Side-chain substitutions in a minibinder for an ArsR/SmtB family regulator

The target is a metalloregulator ArsR/SmtB family transcription factor from Alphaproteobacteria.

Target sequence: MNTDLAPEMEDMLRNVGEASEFLKKLANPNRLMIVCALVDGERSVRELEDTLGIRQPGLSQQIAELRDAGMIVGRKESKSVFYRLADERVERFITMMHDMFCRQAEPVRNAGGERISEKPPSTSSTKVPS

Starting binder sequence: SPETPEERAARRARFRAIGRAFDDALDEFEEDARALLRELEEAIDDLPPDDPDRRERRRMLRELENQYDELVAEFREVVDAFLAALS

This is the structural model for those sequences.
């Protein structure tokens, strides 16, 4: 009858339940590695195998779970299937984690070697092409 | 080339610092969620004493409280899994 509390609480229960299911899908190191590898763009199954070292058929099983959850989507091109992130919430979450963990875990380039404080010298601007 | 012991220690120290930052952010989220749940409890208490929906709203509130606790626990597990994947 009175709708002041019921619609709000139903929305909250739905939102928390969806968030819980979302996090359950990501609480797995292999699935996290896959979505992290996709943060910068599409990758084929072979590229994921080569980058991540996850043995088949385990890689295909984890891809299927992510796809069935709607977190990644495949696009067939010629003989290859390319996957990309498909859920805006996954994109935001993994981008934040990638920035915090993967860049710090990749000492591949010490930020040009002179980047010590927050004052960025702007080398070449740089943003990601999109 | 292989990571030196000093480089490995520095990397692990960064991971622990990131983990603590996530724990702090989750603590802040928990405080915000508890404040919201207290506001809901007050709104339920403001319902007339014989409102037929009062019992159902308290049941929903208890369920919300439980689901928020599970959500935070699962988020911490995701962070742990992410750190394990990178180590």
């Amino acid at each position: 009858m009175n709708t002041d509390l019921a619609p709000e609480m139903e929305d909250m229960l739905r939102n928390v339940g969806e968030a819980s299911e979302f996090l359950k899908k990501l609480a797995n190191p292999n699935r996290l590695m896959i979505v992290c590898a996709l943060v910068d763009g599409e990758r084929s199954v072979r590229e994921l195998e080569d980058t991540l070292g996850i043995r088949q058929p385990g890689l295909s099983q984890q891809i299927a779970e992510l796809r069935d959850a709607g977190m990644i989507v495949g696009r067939k091109e010629s003989k290859s299937v390319f996957y990309r992130l498909a859920d805006e919430r996954v994109e935001r979450f993994i981008t934040m984690m990638h920035d915090m963990f993967c860049r710090q875990a990749e000492p591949v380039r010490n930020a040009g070697g002179e980047r010590i404080s927050e004052k960025p010298p702007s080398t070449s601007s740089t943003k990601v092409p999109s | 080339s292989p990571e030196t012991p000093e480089e490995r220690a520095a990397r692990r120290a960064r991971f622990r610092a990131i983990g603590r930052a996530f724990d702090d952010a989750l603590d802040e989220f928990e405080e915000d969620a508890r404040a919201l749940l207290r506001e809901l409890e007050e709104a339920i208490d403001d319902l007339p004493p014989d409102d037929p929906d009062r019992r159902e709203r308290r049941r929903m509130l208890r369920e919300l409280e439980n689901q928020y606790d599970e959500l935070v626990a699962e988020f911490r597990e995701v962070v742990d899994a992410f750190l394990a994947a990178l180590s």

All structures here are computed models, and the binding outcomes are predictions drawn from them rather than measurements.

The first variant puts R14I/F22Y into the binder's first helix, and predicted binding worsens. In the starting design, R14 touches target Q104, and F22 lies against target M97, M100 and F101. A tyrosine hydroxyl could be costly among such nonpolar side chains, but the variant cannot be placed reliably on the target, so neither substitution can be singled out. The starting design remains the running best.

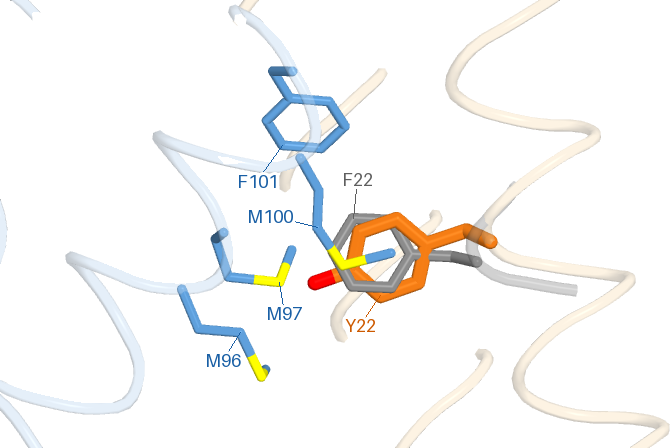
F22Y beside target M96, M97, M100 and F101, with the old side chain in gray, the new one in orange and target residues in blue. Each close-up shows one of several predicted models, with close polar atoms joined by dashes; the discussion ignores those that don't recur across predictions.

F15Y/Y68K is likely a setback for binding and is dropped. Binder F15 originally meets target A105, while Y68, on the second helix, covers target V16. Lysine trades that broad ring for a flexible, charged chain, plausibly a poor partner for valine. The modeled complex is again too uncertain to show the new contacts.

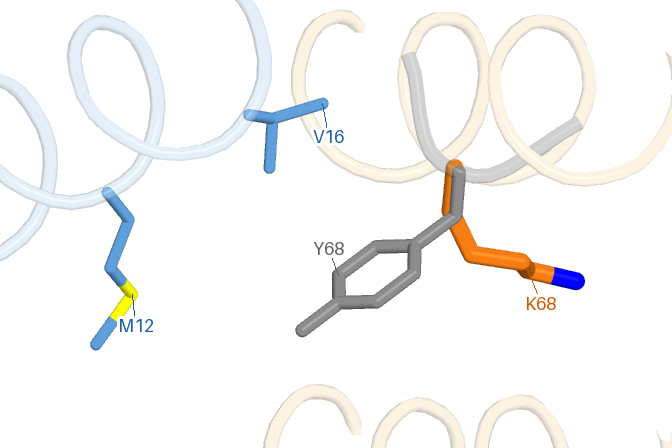
Y68K beside target M12 and V16.

The L36V/F82L change seems to hurt predicted binding and is also discarded. Binder L36 reaches target M12, and F82 fits among target L32, C36, M97 and F101. Both replacements are smaller and may leave hydrophobic surfaces poorly filled, although no dependable binding arrangement emerges to confirm this.

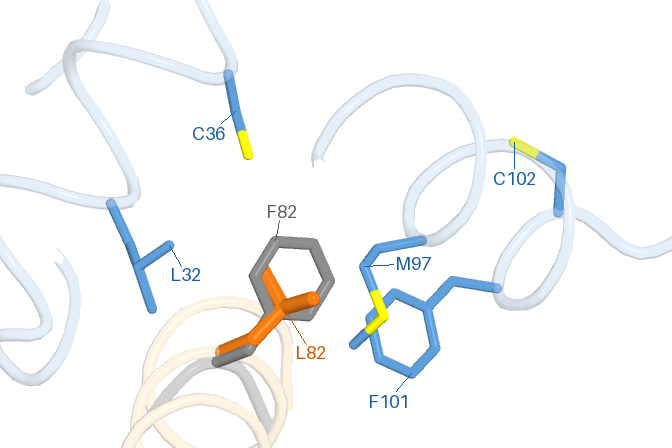
F82L among target L32, C36, M97, F101 and C102.

For R57D/A81L, both in the second helix, predicted affinity is higher than for the running best. Where binder A81 touches only target P29, leucine extends along target A27, N28 and P29. D57 keeps the arginine's contact with target M9 but gives up A6. Broader coverage of the target's loop is an attractive explanation, though the pair is tested together. This variant becomes the running best.

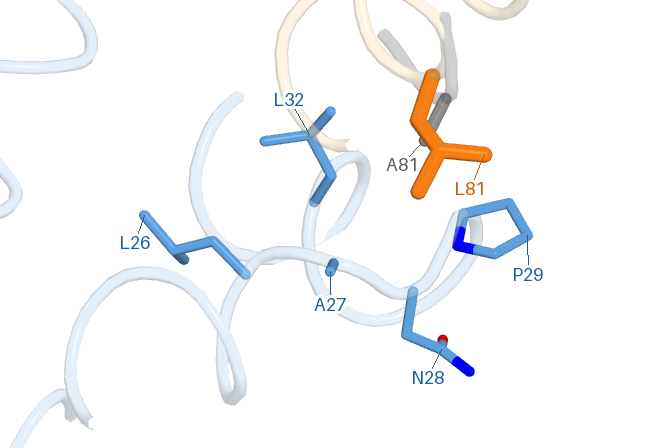
A81L beside target L26, A27, N28, P29 and L32.

It would seem that R14H/L40Y/M60L/Q67A leaves predicted affinity higher, and all four substitutions are kept. In the first helix, binder L40 reaches only target M12, whereas Y40 spans target L5, E8, M9 and M12 and hydrogen bonds to E8. Tyrosine suits such a site, offering a ring to the nonpolar residues and a hydroxyl to the acid.

The other differences are subtler. Binder H14 grazes target M100, F101 and R103, where the running best's arginine has no lasting partner. L60 preserves contact with target A6, M9 and E10, and A67 with target V16. Y40 is the most visible change, but its share of the gain is unknown.

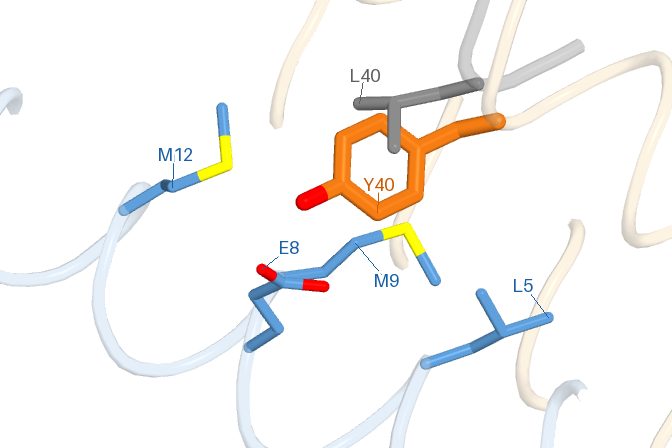
L40Y beside target L5, E8, M9 and M12.

With F15V/I18T, the computed affinity appears higher than that of the running best, and the pair is adopted. Binder V15 only brushes target F101, which the phenylalanine contacts fully, and T18 meets target M100 and F101 as the isoleucine does. Binder F22 also loses target M97. Smaller side chains may let the first helix settle more comfortably, but the contacts themselves do not explain the gain.

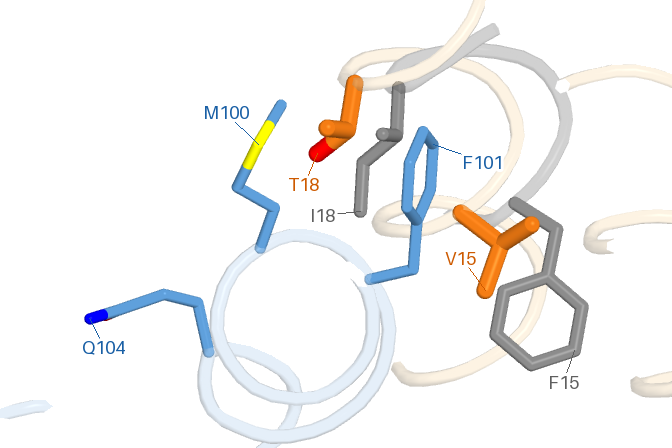
I18T and F15V beside target M100, F101 and Q104.

The next substitutions are E70D/F82L, and predicted binding worsens. Binder E70 forms a salt bridge with target K24, which the shorter aspartate fails to maintain despite its identical charge. L82 retains target L32, M97 and F101 but loses C36 and H98. Either loss of reach could matter, and both variants containing F82L have now fared worse. The running best keeps E70 and F82.

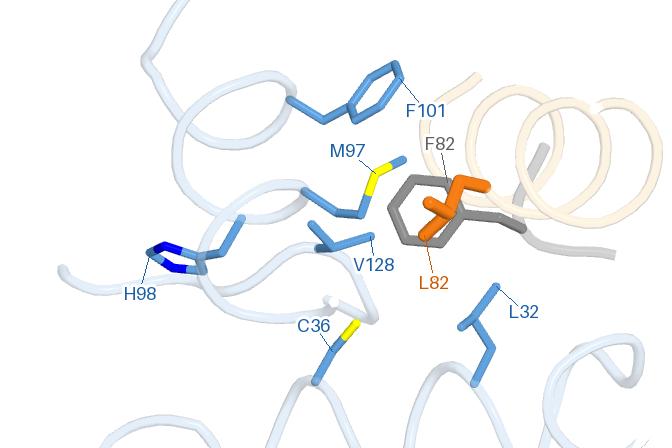
F82L with target residues including L32, C36, M97, H98 and F101.

H14F/E63R is likely a step backward for binding and is not retained. Binder H14 hydrogen bonds to the backbone of target M100 and touches A105. Phenylalanine gives up that bond and rests against target M100, F101 and A105. Binder position 63 contacts target L13 as either glutamate or arginine, although its charge reverses. The lost bond and the altered charge are both candidates, and this variant cannot separate them.

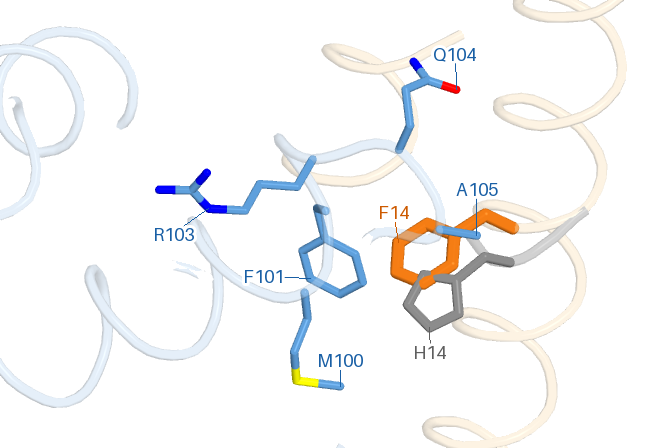
H14F beside target M100, F101, R103, Q104 and A105.

The D46Q/D51S/V79K/L81M change seems to do little to predicted binding, so the running best stands. Binder positions 46 and 51 stay clear of the target. M81 covers target A27, N28 and P29 just as leucine does, suggesting that another long nonpolar chain can serve there. K79 makes fuller contact than valine with target M97 and F101, presumably through its hydrocarbon stem, but with no net benefit.

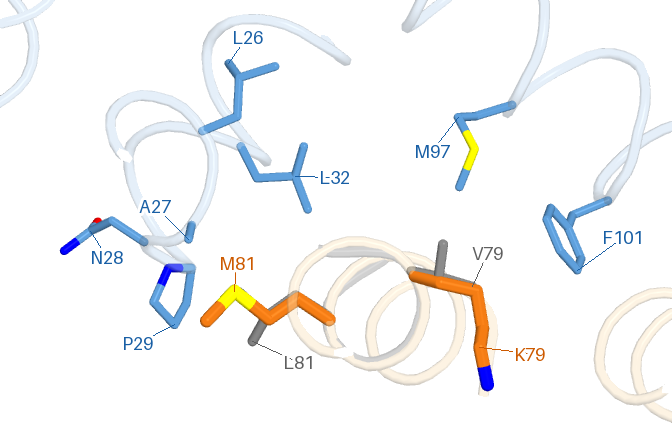
L81M and V79K with target residues including A27, N28, P29, M97 and F101.

For E74L/A85M, predicted affinity is higher, making this the new running best. Binder L74 surrenders the glutamate's hydrogen bond to target S20 while still lying against target S20, L23 and K24. Leucine can complement both L23 and the nonpolar stem of K24. Near the end of the second helix, M85 reaches target L32, M33 and C36, where alanine has no consistent contact. Added hydrophobic burial at either site could account for the improvement.

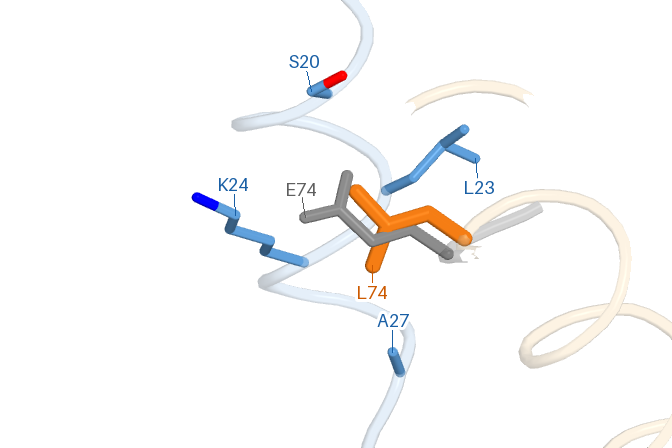
E74L beside target S20, L23, K24 and A27.

It would seem that R12V/Y68F leaves predicted affinity about where it was, and neither substitution is taken forward. Binder position 12 does not engage the target in either form. F68 meets target M12 and V16 as tyrosine does, which suggests that the ring supplies these contacts and the hydroxyl is dispensable in this setting.

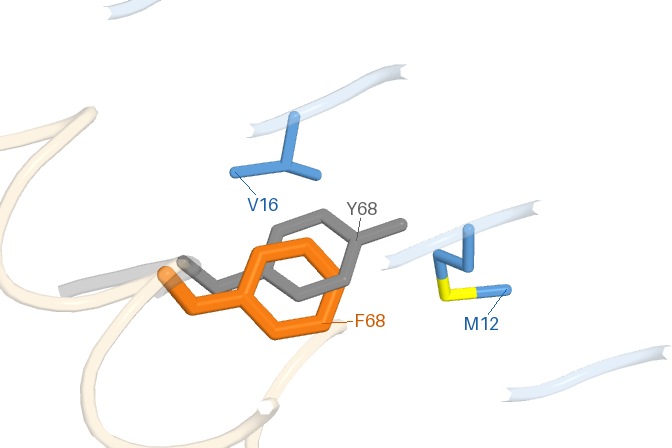
Y68F beside target M12 and V16.

The H14F/L83V variant's computed affinity appears higher than that of the running best, and both substitutions are kept. Binder F14 exchanges the histidine's hydrogen bonds to the backbone of target M100 and R103 for contacts with target F101, R103 and Q104. V83 keeps the leucine's contact with target F101. Elsewhere, binder F22 gains target M97 and F101, and F82 gains I94, while V79 loses M97 and L86 loses C102.

Because H14F fares worse alongside E63R in an earlier design, phenylalanine cannot simply be declared superior. The gain may reflect a resettling of the whole hydrophobic cluster.

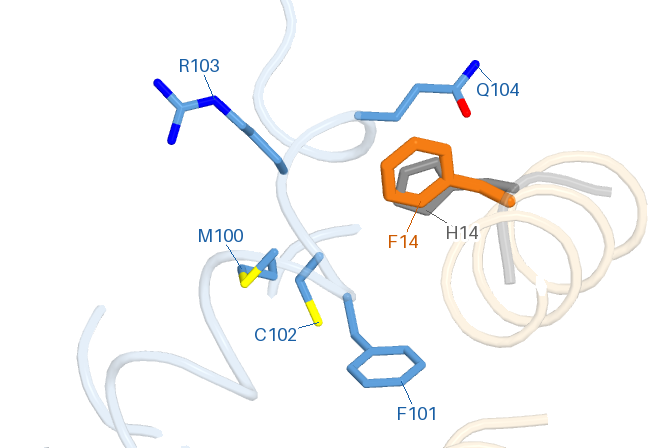
H14F beside target M100, F101, C102, R103 and Q104.

With E7Q/E77G, predicted binding holds roughly steady and the running best is unchanged. Binder position 7 is out of contact before and after. Glycine removes E77's contact with target A27, and binder F82 slips away from target I94. Neither contact appears essential, and even glycine, usually unfavorable in a helix, is tolerated here.

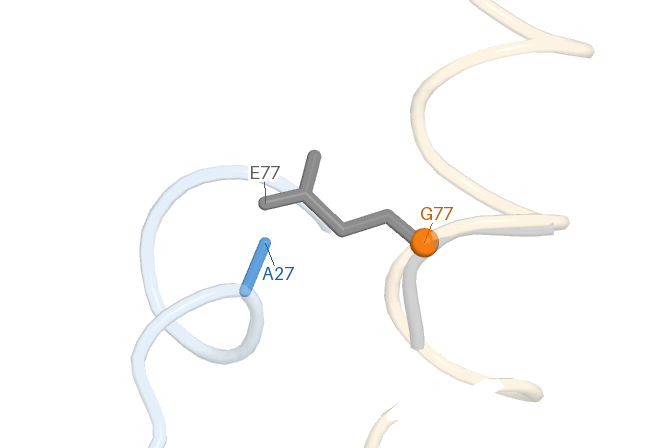
E77G beside target A27.

Y68F/E77K is likely a large setback for binding and is discarded. Binder F68 keeps target M12 but loses V16, and K77 lacks the glutamate's contact with target A27. Although binder L71 gains target L23, contacts with the target's first helix fall away: Y40 with E8, A43 with L5, and D57 with M9. Y68F is tolerated in an earlier variant, so the missing hydroxyl alone is an unconvincing cause. The pattern suggests a wider shift in how the binder sits.

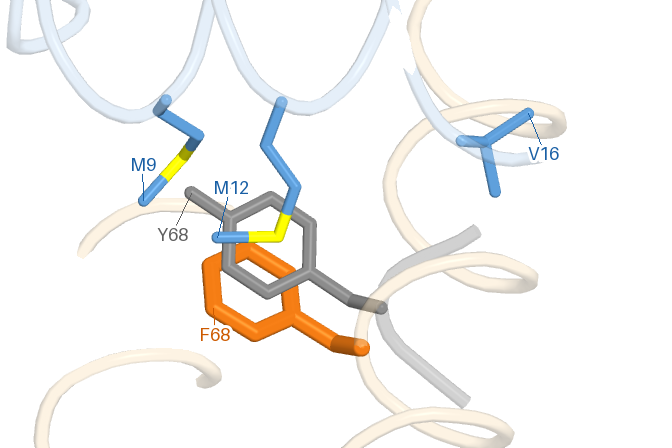
Y68F beside target M9, M12 and V16.

The F14H/E77K change seems to make little difference to predicted binding and is not adopted. Binder H14 loses target F101, keeps R103 and Q104, and restores hydrogen bonds to the backbone of M100 and R103. This time K77 touches target A27 and hydrogen bonds to its backbone. Lysine at 77 is therefore not always harmful, and the preceding drop may belong to that particular combination. The extra hydrogen bonds bring no net gain.

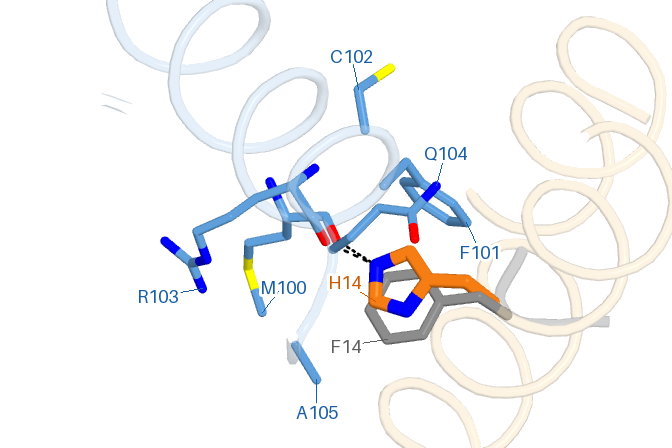
F14H beside target M100, F101, C102, R103, Q104 and A105.

For V15F/L81A, which restores two starting residues, predicted affinity is far lower than for the running best. Binder position 15 contacts target F101 either way, but A81 retains only target P29, abandoning A27, N28 and L32. Binder E77 also loses target A27, and F82 loses I94. The result agrees with the earlier gains from the opposite substitutions and suggests that reach matters at 81, though bulk at 15 may contribute. V15 and L81 stay.

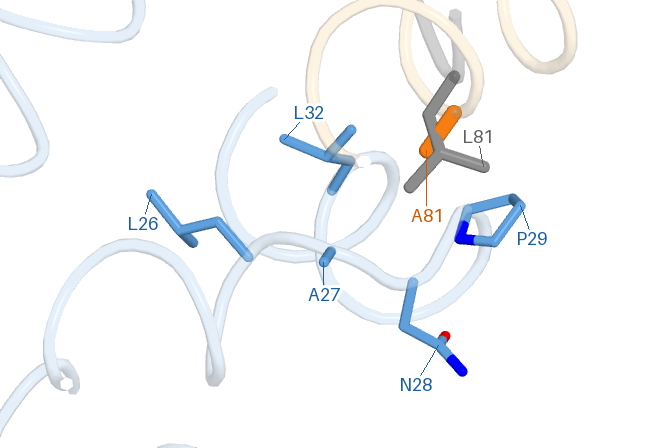
L81A beside target L26, A27, N28, P29 and L32.

It would seem that A10K/F14Q leaves predicted affinity essentially unchanged, and the running best is retained. Binder position 10 remains apart from the target, and Q14 loses the phenylalanine's contacts with target F101, R103 and Q104. Since histidine and glutamine both appear in variants that match the running best, position 14 looks like a tolerant edge of the interface.

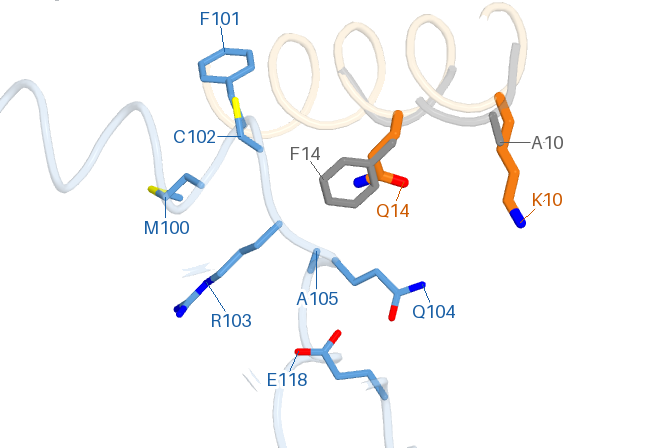
F14Q and A10K with target residues including M100, F101, R103 and Q104.

The R11K/V15N variant's computed affinity appears lower than that of the running best, so it is set aside. Binder K11 gains a contact with target A105, and F82 trades target I94 for H98. N15 still meets target F101, but presents a polar amide where valine offers methyl groups. Shielding that amide from water without a hydrogen-bond partner may be costly, although R11K is not excluded as a cause.

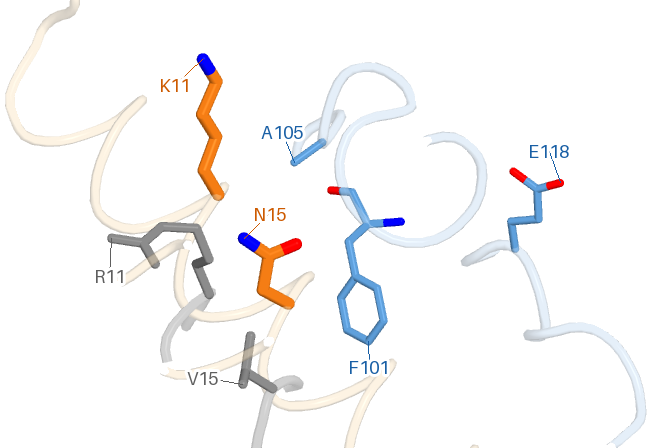
V15N and R11K with target F101, A105 and E118.

With Y68W/L81V, predicted binding worsens, and the pair is not kept. Binder W68 meets the same target residues as tyrosine, M12 and V16, so its larger ring finds no new partner. V81 holds target P29 and L32 but falls short of A27 and N28. The tryptophan may play a part, yet the result fits the pattern at 81, where leucine and methionine span the loop and shorter residues do not.

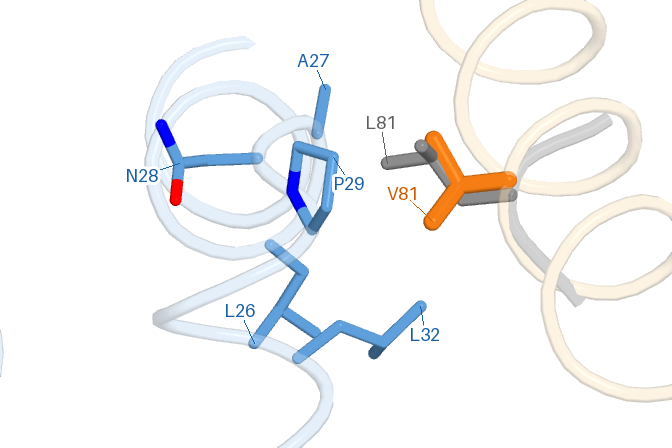
L81V beside target L26, A27, N28, P29 and L32.

The best design overall is the one reached with H14F/L83V. It differs from the start by R14F/F15V/I18T/L40Y/R57D/M60L/Q67A/E74L/A81L/L83V/A85M, is predicted to bind far better, and has a confidently modeled interface.

Its sequence is: SPETPEERAARRAFVRATGRAFDDALDEFEEDARALLREYEEAIDDLPPDDPDRREDRRLLRELENAYDELVALFREVVDLFVAMLS

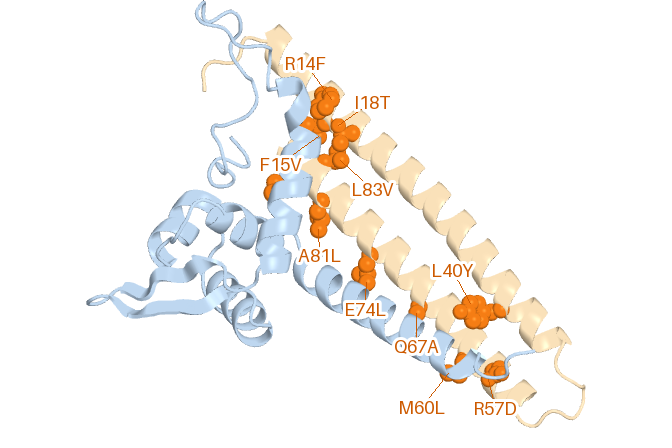
The whole final complex, with the target in pale blue, the binder in pale orange and side chains that differ from the start as orange spheres.

For this target, the predictions favor a long, mainly hydrophobic binder face, with the caution that every substitution is judged in company with others. At one end, target L5, M9, M12, L13 and V16 are covered by nonpolar residues including binder L36, L60 and L64, a ring at 68, and Y40, which also hydrogen bonds to target E8. In the middle, the models favor leucine at binder position 74 against target L23, and a glutamate at 70 long enough to pair with target K24.

At the other end, they favor a long nonpolar side chain at binder position 81 across target A27 to P29, methionine at 85 against target L32, M33 and C36, and phenylalanine at 82 between target L32, C36, M97 and F101. Target F101 is further surrounded by binder F22 and the compact V15, T18 and V83. Binder position 14 is permissive, while 77 accepts changes in some combinations only.

The predictions argue against shortening binder residues 70, 81 or 82, placing a bulky or polar residue at 15, adding a hydroxyl at 22, and using lysine or tryptophan at 68. They also disfavor combining Y68F with E77K, even though each is tolerated with another partner.